The target, a DUF695 domain-containing protein from Actinomycetes: MGYDIHIQTHDGKPADGDENYFRFARTAMPRTLDAMNNFGMLVELPVPSYPELSAYGLTRQDFQPGTQPDQATATRIAEYRAAYLAVKDASETEPKGIPAYKLRYNDGFLVTVAEITAALTTYEAHPHVDIAEMPIGDPTWRHWITFLRRAKEHGGLRTY

The starting binder, a 125-residue nanobody (VHH): QVQLVESGGGSVQAGGSLRLSCAASGSNDLIDKMGWFRQAPGKEREGVAALFRMMGFEYYANSVKGRFTVSLDNAKNTVYLQMNSLKPEDTALYYCAAKEGGGIFGLSSDGSGYWGQGTQVTVSA

Predicted structure:
């Protein structure tokens, strides 16, 4: 498996074009995360929990194909869906870097412009680190940093 | 437990079409992400297309965008991959995958979720 990473438009959609796409092979992602961590670009946060169906008075049956809910149930489904999607888009008010879980998993979490900005600010404060000695290889790391700089100027990125 | 059964693979000439099917059965768990992955010989398995039910959209890898369409038959709990304008580079073993809601999905990163056995697609020049 690999990681398919897309820069988002300001409207929160995957941007078109080869320059807005980056792919890591499965073995490259752990090494990239290690390198990012060594540069202080990552934050280790708990993986967020999705909302519970029972908290919305819902069961799995409410989501089965062909179900036609009454208006009260349809409202609770919409509220559940909104809460679920808010987990994908979650961010700390003042990010100190990119939460590692957002890159580690192909689950569509939004890496925000603010998170990327914090990560790059920390990275750029270490100008003397020679990336050529890192296990992921120099050209791949440079392309990744360029991609992050581009994502900062758009709507961030998601890993699909 | 969810069980995934793929079908519809085969051989076609370049420019042809195939439709893959993935029937999900077993538990009535909420499945948020359903998708198609492929693996060519000597290459890493890669994501092709996915339905993100809660996000309400379809994802396509750039290499297949405009040619492949993912869809869901709600009555049969079956996801489809319509593959048009096939090219020799689409030759691969195609896998269906699904993951239940209420957690982190990482179908390609940690291997969690449910996987089918794969169905072969071969596109000749």
């Amino acid at each position: 498996m690999g990681y398919d990473i897309h820069i988002q438009t300001h409207d929160g959609k995957p941007a078109d074009g080869d320059e807005n796409y980056f792919r890591f092979a499965r073995t490259a992602m752990p090494r990239t995360l290690d390198a990012m961590n060594n540069f202080g670009m990552l934050v280790e946060l708990p993986v967020p929990s999705y909302p519970e169906l029972s908290a919305y008075g819902l069961t799995r049956q409410d989501f089965q194909p062909g179900t036609q809910p009454d208006q009260a149930t349809a409202t609770r489904i919409a509220e559940y869906r909104a809460a679920y999607l808010a987990v994908k888009d979650a961010s700390e008010t003042e990010p100190k870097g990119i939460p590692a879980y957002k890159l580690r998993y192909n689950d569509g979490f939004l890496v925000t412009v603010a998170e990327i900005t914090a990560a790059l600010t920390t990275y750029e404060a270490h100008p003397h680190v020679d990336i050529a000695e890192m296990p992921i290889g120099d050209p791949t790391w440079r392309h990744w940093i360029t991609f992050l700089r581009r994502a900062k100027e758009h709507g961030g990125l998601r890993t699909y | 437990q969810v069980q995934l059964v793929e079908s519809g693979g085969g051989s076609v000439q370049a420019g042809g079409s195939l439709r893959l099917s993935c029937a999900a059965s077993g538990s009535n768990d909420l499945i948020d992400k359903m998708g198609w992955f492929r693996q060519a010989p000597g290459k890493e398995r890669e994501g092709v297309a996915a339905l993100f039910r809660m996000m309400g959209f379809e994802y396509y890898a750039n290499s297949v965008k405009g040619r492949f369409t993912v869809s869901l038959d709600n009555a049969k709990n079956t996801v489809y991959l319509q593959m048009n304008s096939l090219k020799p580079e689409d030759t691969a073993l195609y896998y269906c995958a699904a993951k239940e809601g209420g957690g982190i999905f990482g179908l390609s990163s940690d291997g969690s979720g449910y996987w089918g056995q794969g169905t072969q697609v071969t596109v000749s020049a």

In the starting complex, the binder's CDR1 and CDR2 lay against a largely helical patch of the target that included Arg60, Phe63, Arg81, Tyr84 and Leu85. CDR2 also reached the target's strand residues His6 and Tyr160. CDR3 met the target loop bearing Asn106 and Asp107, while the framework covered the target's Met1 and formed salt bridges with its Asp16 and Arg23.

All structures and binding effects described here were computed, not measured. Residues are numbered sequentially along each chain, without an antibody numbering scheme. Mutations always refer to the binder, and each variant was built on and compared with the current lead, initially the starting design.

Y59M+I104F was predicted to be neutral. In CDR2, Met59 still rested on the target's Tyr160 but lost the tyrosine's hydrogen bond and packing with target His6. In CDR3, Phe104 reached the target's Lys88, Asn106 and Asp107, where isoleucine had made little contact. Gain and loss may have cancelled, and neither mutation was kept.

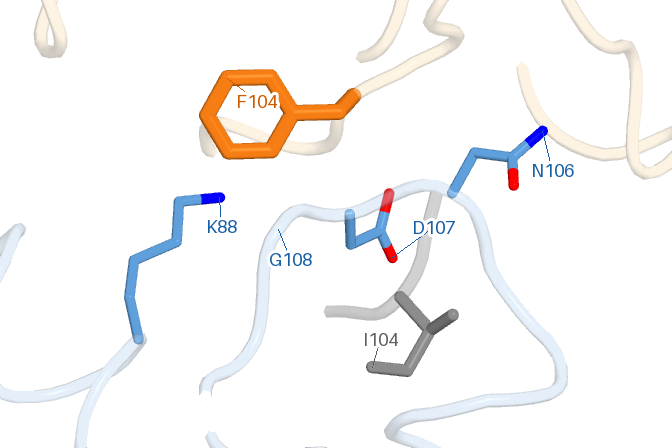
I104F beside target Lys88, Asn106, Asp107 and Gly108, with the old side chain in gray, the new one in orange and target residues in blue. Here and below, any dashes link polar atoms that lie close in one sampled model; the text counts only contacts that most of the models share.

R53I+F105P was favored by the calculation and became the current lead. CDR2 position 53 lost its backbone hydrogen bond to the target's Arg81. In CDR3, Pro105 packed against target Val47, whereas phenylalanine had offered a backbone hydrogen bond to target Asp107. The pose shifted, and the binder's Lys99 formed a salt bridge with that aspartate. Removing a positive charge near Arg81 or stiffening CDR3 could each have contributed.

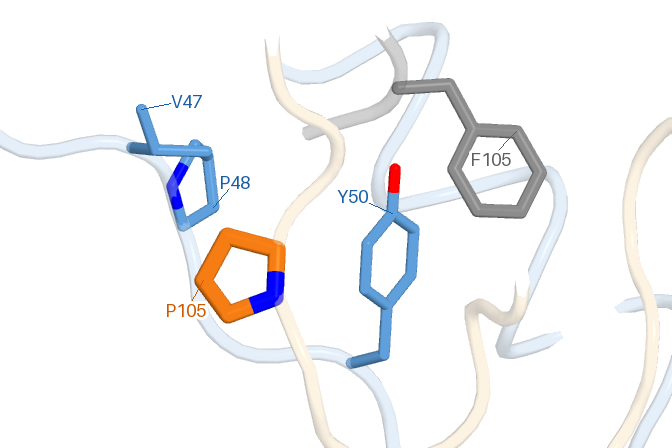
F105P with target Val47, Pro48 and Tyr50.

L30V+L107N left predicted binding unchanged and was set aside. In CDR1, leucine had contacted the target's Phe63 and Tyr80; the smaller valine contacted its Phe63 and Leu53, trading one hydrophobic neighbor for another. The binder's Leu107, in CDR3, had only grazed the target, and asparagine found no stable partner.

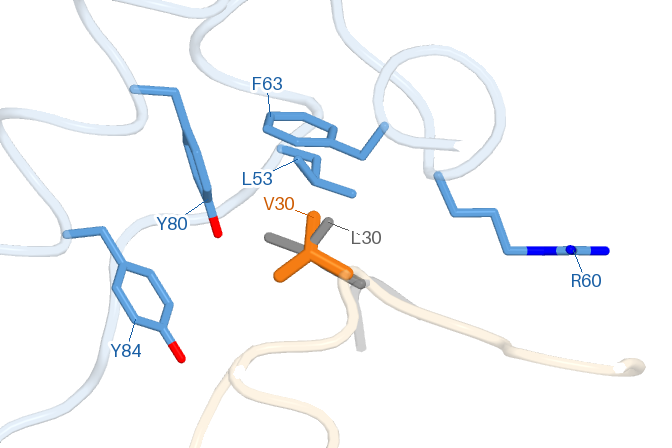
L30V among target Leu53, Arg60, Phe63, Tyr80 and Tyr84.

F57Y+L107A was also expected to be neutral, so the current lead stood. In CDR2, Tyr57 lay against the target's Pro14 and Tyr160 just as phenylalanine had, and its hydroxyl added no hydrogen bond. Shortening the binder's Leu107 sacrificed only marginal contact.

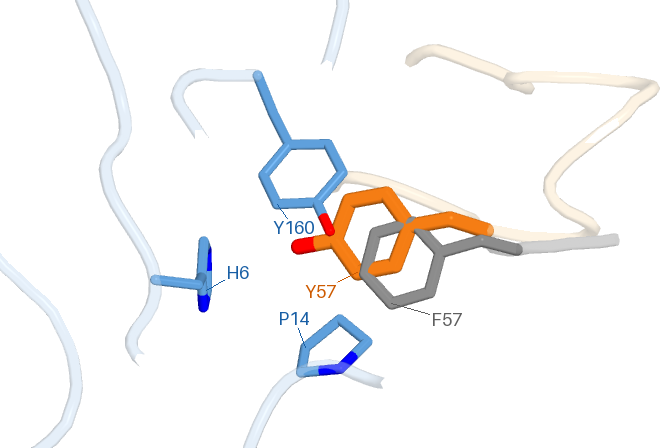
F57Y near target His6, Pro14 and Tyr160.

For S108N, the calculation showed no preference, and the mutation was dropped. This CDR3 serine had rested against the target's Tyr105, while asparagine merely brushed its Asn106. A new backbone hydrogen bond from binder Gly106 to target Asp107 may have offset the loss.

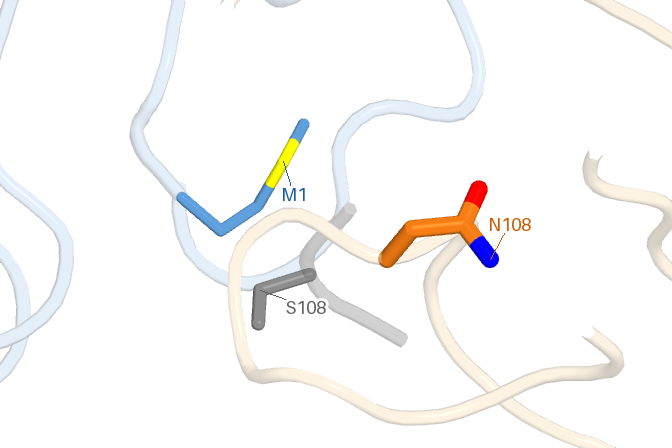
S108N with target Met1.

L107I was predicted to be neutral and was not retained. Both isomers stayed at the fringe of the target loop around Asp107. With so little surface engaged, moving the side chain's branch point probably had little to improve or disturb.

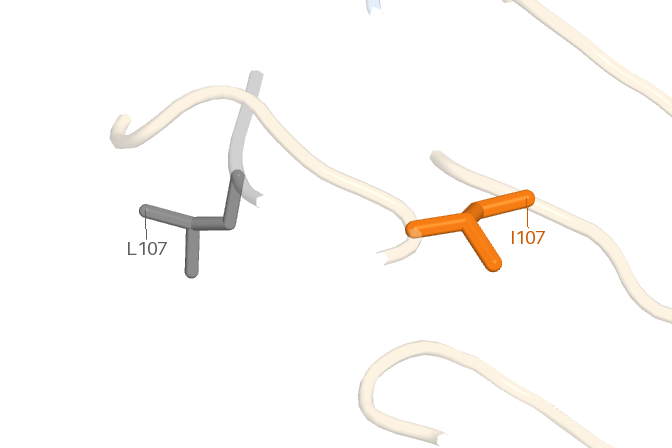
L107I, with no target residue close enough to be drawn.

I104V+D110M was expected neither to help nor to hurt. In CDR3, Val104 settled against the target's Asp107 and Tyr160, whereas isoleucine had skimmed its Tyr50; Met110 lost the aspartate's faint contacts. The pose moved, and the binder's Phe52 left target Tyr160 for Tyr84, while its Phe57 left target Pro14. Contacts were rearranged without evident benefit, and the current lead remained.

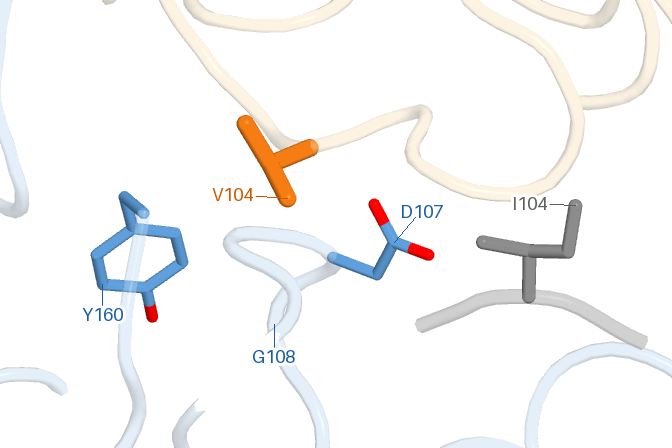
I104V near target Asp107, Gly108 and Tyr160.

L30Q+K33S was predicted to be deleterious and was discarded. Of these CDR1 residues, Leu30 had packed against the target's Phe63 and Tyr80, and Lys33 had hydrogen-bonded to the backbone of its Asn106. Serine is probably too short to replace that lysine, and glutamine is less hydrophobic than leucine. However, the variant could not be placed reliably on the target, so its contacts were unknown and neither mutation could be singled out.

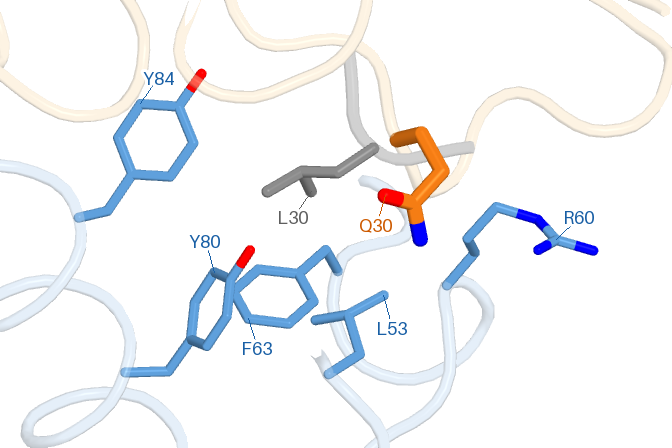
L30Q, laid onto the earlier design's pose, among target Leu53, Arg60, Phe63, Tyr80 and Tyr84.

With N28H+D29P, predicted binding held level. Both original CDR1 residues had leaned on the target's Arg60, and Asn28 had also made a backbone hydrogen bond to it. Their replacements touched it only lightly, which suggested that those interactions were dispensable in this design. The pair was not adopted.

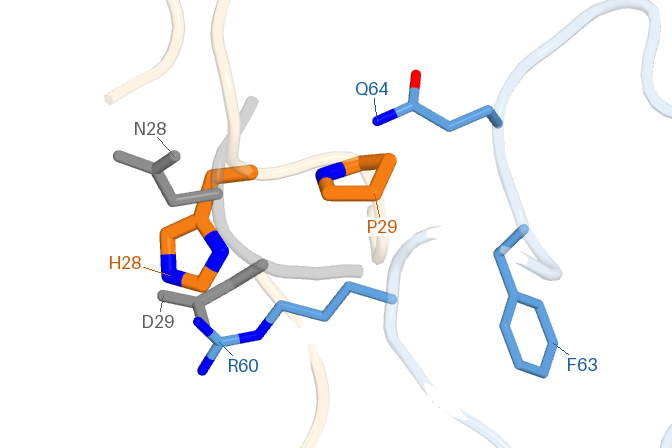
N28H+D29P beside target Arg60, Phe63 and Gln64.

L30E+G103N was expected to help and became the current lead. Glu30 gave up the leucine's packing on target Phe63 and Tyr80, and Asn103 in CDR3 only skirted the target loop from Val47 to Tyr50. The gains appeared elsewhere: binder Met54 packed against target Arg60, and framework Leu72 and Asn74 formed hydrogen bonds with target Gln64 and Arg60, respectively. The mutated residues' own contacts did not explain the result, but a hydrophobic residue at position 30 was evidently not required.

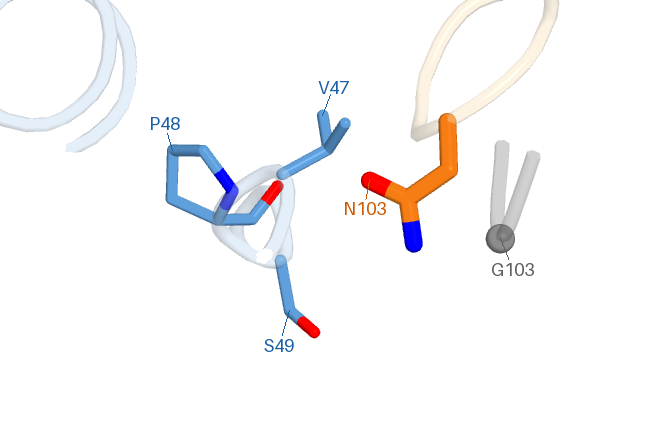
G103N alongside target Val47, Pro48 and Ser49.

F57P+L107I was strongly disfavored by the calculation and was rejected. Proline lost the phenylalanine's packing on target Pro14 and scarcely reached Tyr160. Despite new contacts with the target's Lys88, CDR2 also lost hydrogen bonds from Tyr59 to target His6 and from Met54 to target Arg81. L107I again made minimal contact and had been neutral alone on an earlier lead. Proline was therefore the likelier cause, since it removed an aromatic ring and may have distorted the CDR2 backbone.

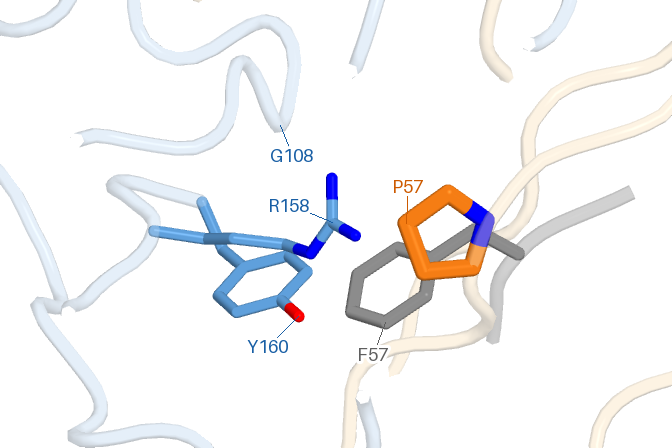
F57P with target Gly108, Arg158 and Tyr160.

M54L was predicted to be neutral, and methionine stayed. Both CDR2 side chains nestled against the target's Leu53, Phe63 and Tyr80, with a backbone hydrogen bond to its Arg81. Leucine exchanged contact with target Arg60 for Tyr84. This largely aromatic pocket seemed to accept either similarly sized hydrophobic residue.

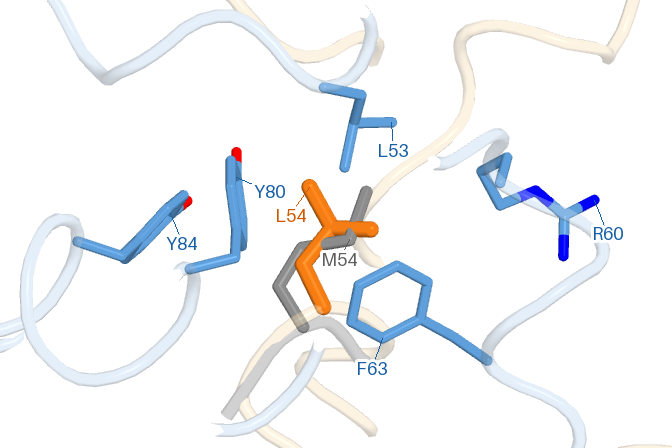
M54L among target Leu53, Arg60, Phe63, Tyr80 and Tyr84.

Predicted binding was weaker for G56R+S108T, which was not carried forward. In CDR2, glycine had hardly touched the target's Arg81, but Arg56 pressed against it, bringing positive charges together. The framework also lost its hydrogen bonds to target Arg60 and Gln64. Thr108, like serine, only grazed target Met1, so repulsion was the more plausible explanation, although it was not tested alone.

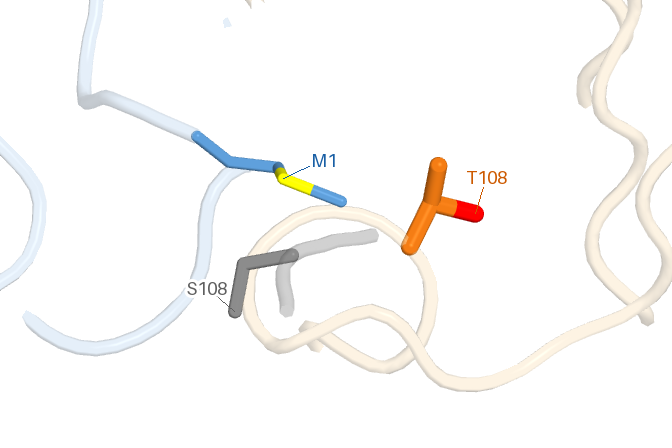
S108T with target Met1.

M55I+G56D was predicted to be beneficial and took over as the current lead. In CDR2, Ile55 kept the methionine's packing on the target's helical Tyr84 and Leu85 and added Lys88. Asp56 made little contact with target Arg81 and no salt bridge, though its negative charge may have suited this basic surface. Binder Asn28 also gained a hydrogen bond to target Arg60. The mutations' contributions could not be separated.

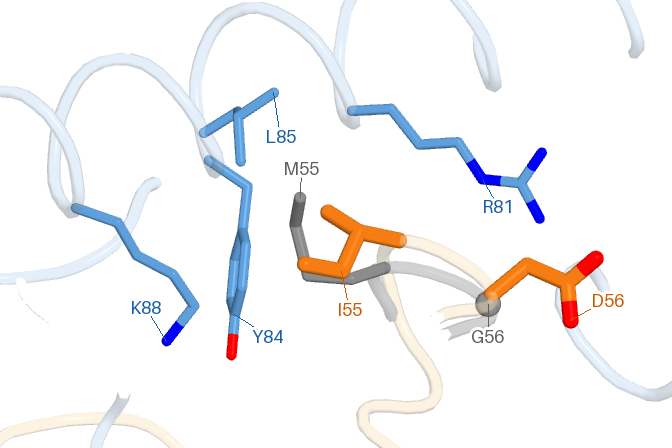
M55I+G56D near target Arg81, Tyr84, Leu85 and Lys88.

F52W+M54L made no appreciable difference to predicted binding and was left behind. In CDR2, Trp52 preserved the phenylalanine's packing on target Asp107 and Tyr160 and added a hydrogen bond to the aspartate, while Leu54 again occupied the methionine's pocket. Hydrogen bonds from binder Asn28 to target Arg60 and from binder Lys33 to target Asn106 disappeared, perhaps balancing the gain.

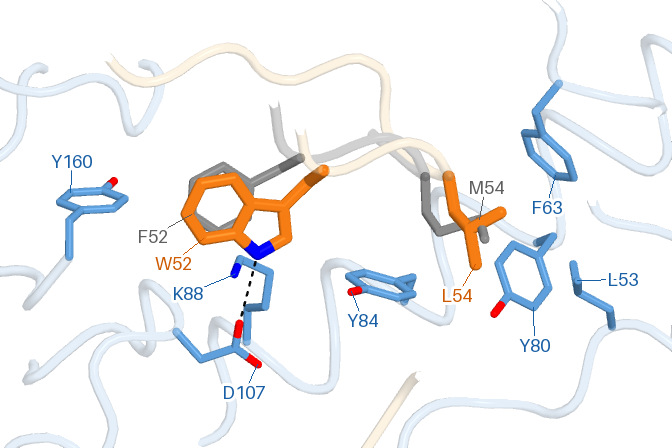
F52W+M54L with target Leu53, Phe63, Tyr80, Tyr84, Lys88, Asp107 and Tyr160.

F57Y+S108M was expected to hurt, and the current lead was retained. Tyr57 kept contact with target Tyr160 but this time lost Pro14, and Met108 gave up the serine's packing on target Tyr105. Binder Asn28 lost its hydrogen bonds to target Arg60, and binder Lys65 its salt bridge with target Asp16, although binder Lys33 gained one with target Asp107. Because F57Y had been tolerated earlier, the bulkier Met108 or the changed background may have been responsible.

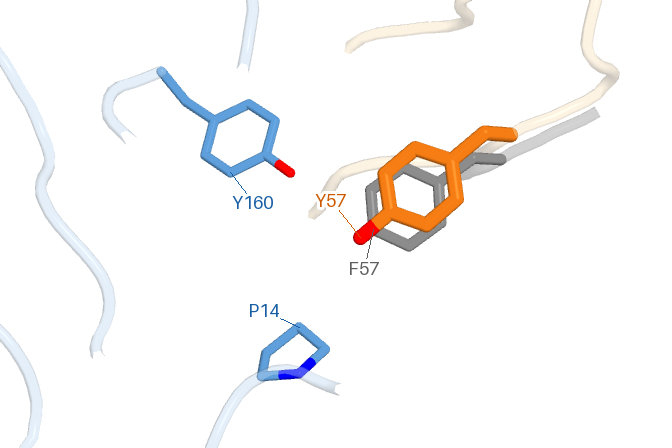
F57Y beside target Pro14 and Tyr160.

Predicted binding was stronger with G102I, which became the current lead. This CDR3 glycine had only skimmed the target's Tyr50, whereas isoleucine packed against both Tyr50 and Leu53. The neighboring binder Asn103 now contacted target Ser49 and hydrogen-bonded to the backbone of Tyr50, while binder Ile55 lost touch with target Lys88. Here a single mutation could take the credit, most likely because it covered an unused hydrophobic surface and steadied the loop.

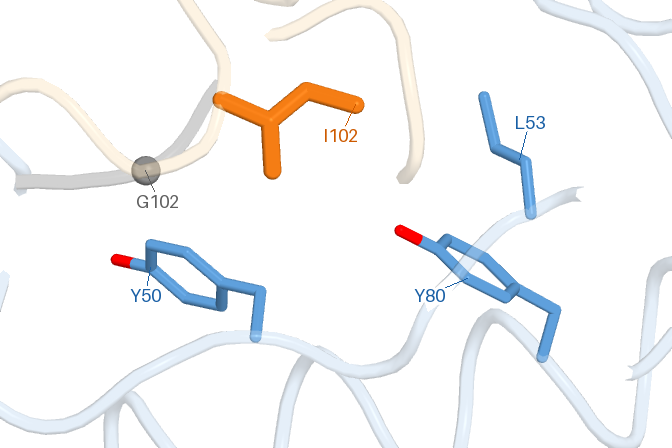
G102I with target Tyr50, Leu53 and Tyr80.

The best design overall carried L30E+R53I+M55I+G56D+G102I+G103N+F105P. The calculation favored it by a large margin over the start, and its interface was modelled with confidence.

Its sequence: QVQLVESGGGSVQAGGSLRLSCAASGSNDEIDKMGWFRQAPGKEREGVAALFIMIDFEYYANSVKGRFTVSLDNAKNTVYLQMNSLKPEDTALYYCAAKEGINIPGLSSDGSGYWGQGTQVTVSA

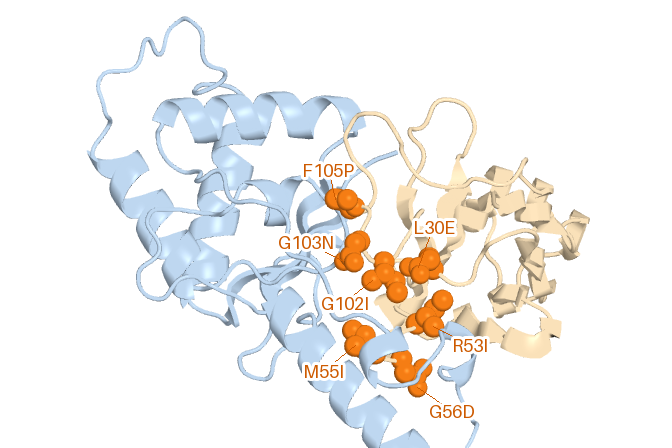
The whole final complex, with the target in pale blue, the binder in pale orange and side chains that differ from the start as orange spheres.

Taken together, the predictions favored hydrophobic coverage of the target's helical patch and adjoining loop. Methionine or leucine at binder position 54 suited the pocket formed by target Leu53, Phe63, Tyr80 and Tyr84. Binder Ile55 covered target Tyr84 and Leu85, and binder Pro105 met target Val47. The clearest individual gain came from a branched hydrophobic residue at binder position 102, against target Tyr50 and Leu53.

Around the target's Tyr160, the favored designs kept aromatic residues at binder positions 52, 57 and 59, with Tyr59 hydrogen-bonding to target His6. Polar partners lined the margins: the binder's Asn28, Asn74 and Asn77 engaged target Arg60, its Lys33 reached the backbone of target Asn106, and its Glu44 and Lys65 paired with target Arg23 and Asp16. The framework's hold on target Met1 persisted, though it was never probed by mutation.

The calculations argued against proline at binder position 57 and against positive charge near the target's Arg81, where neutral or acidic residues fared better. Replacing Leu30 and Lys33 together with glutamine and serine was also disfavored, as was the variant with methionine at binder position 108. These cautions all rested on paired mutations. Substitutions at binder positions 104 and 107 offered no predicted gain in the variants tried.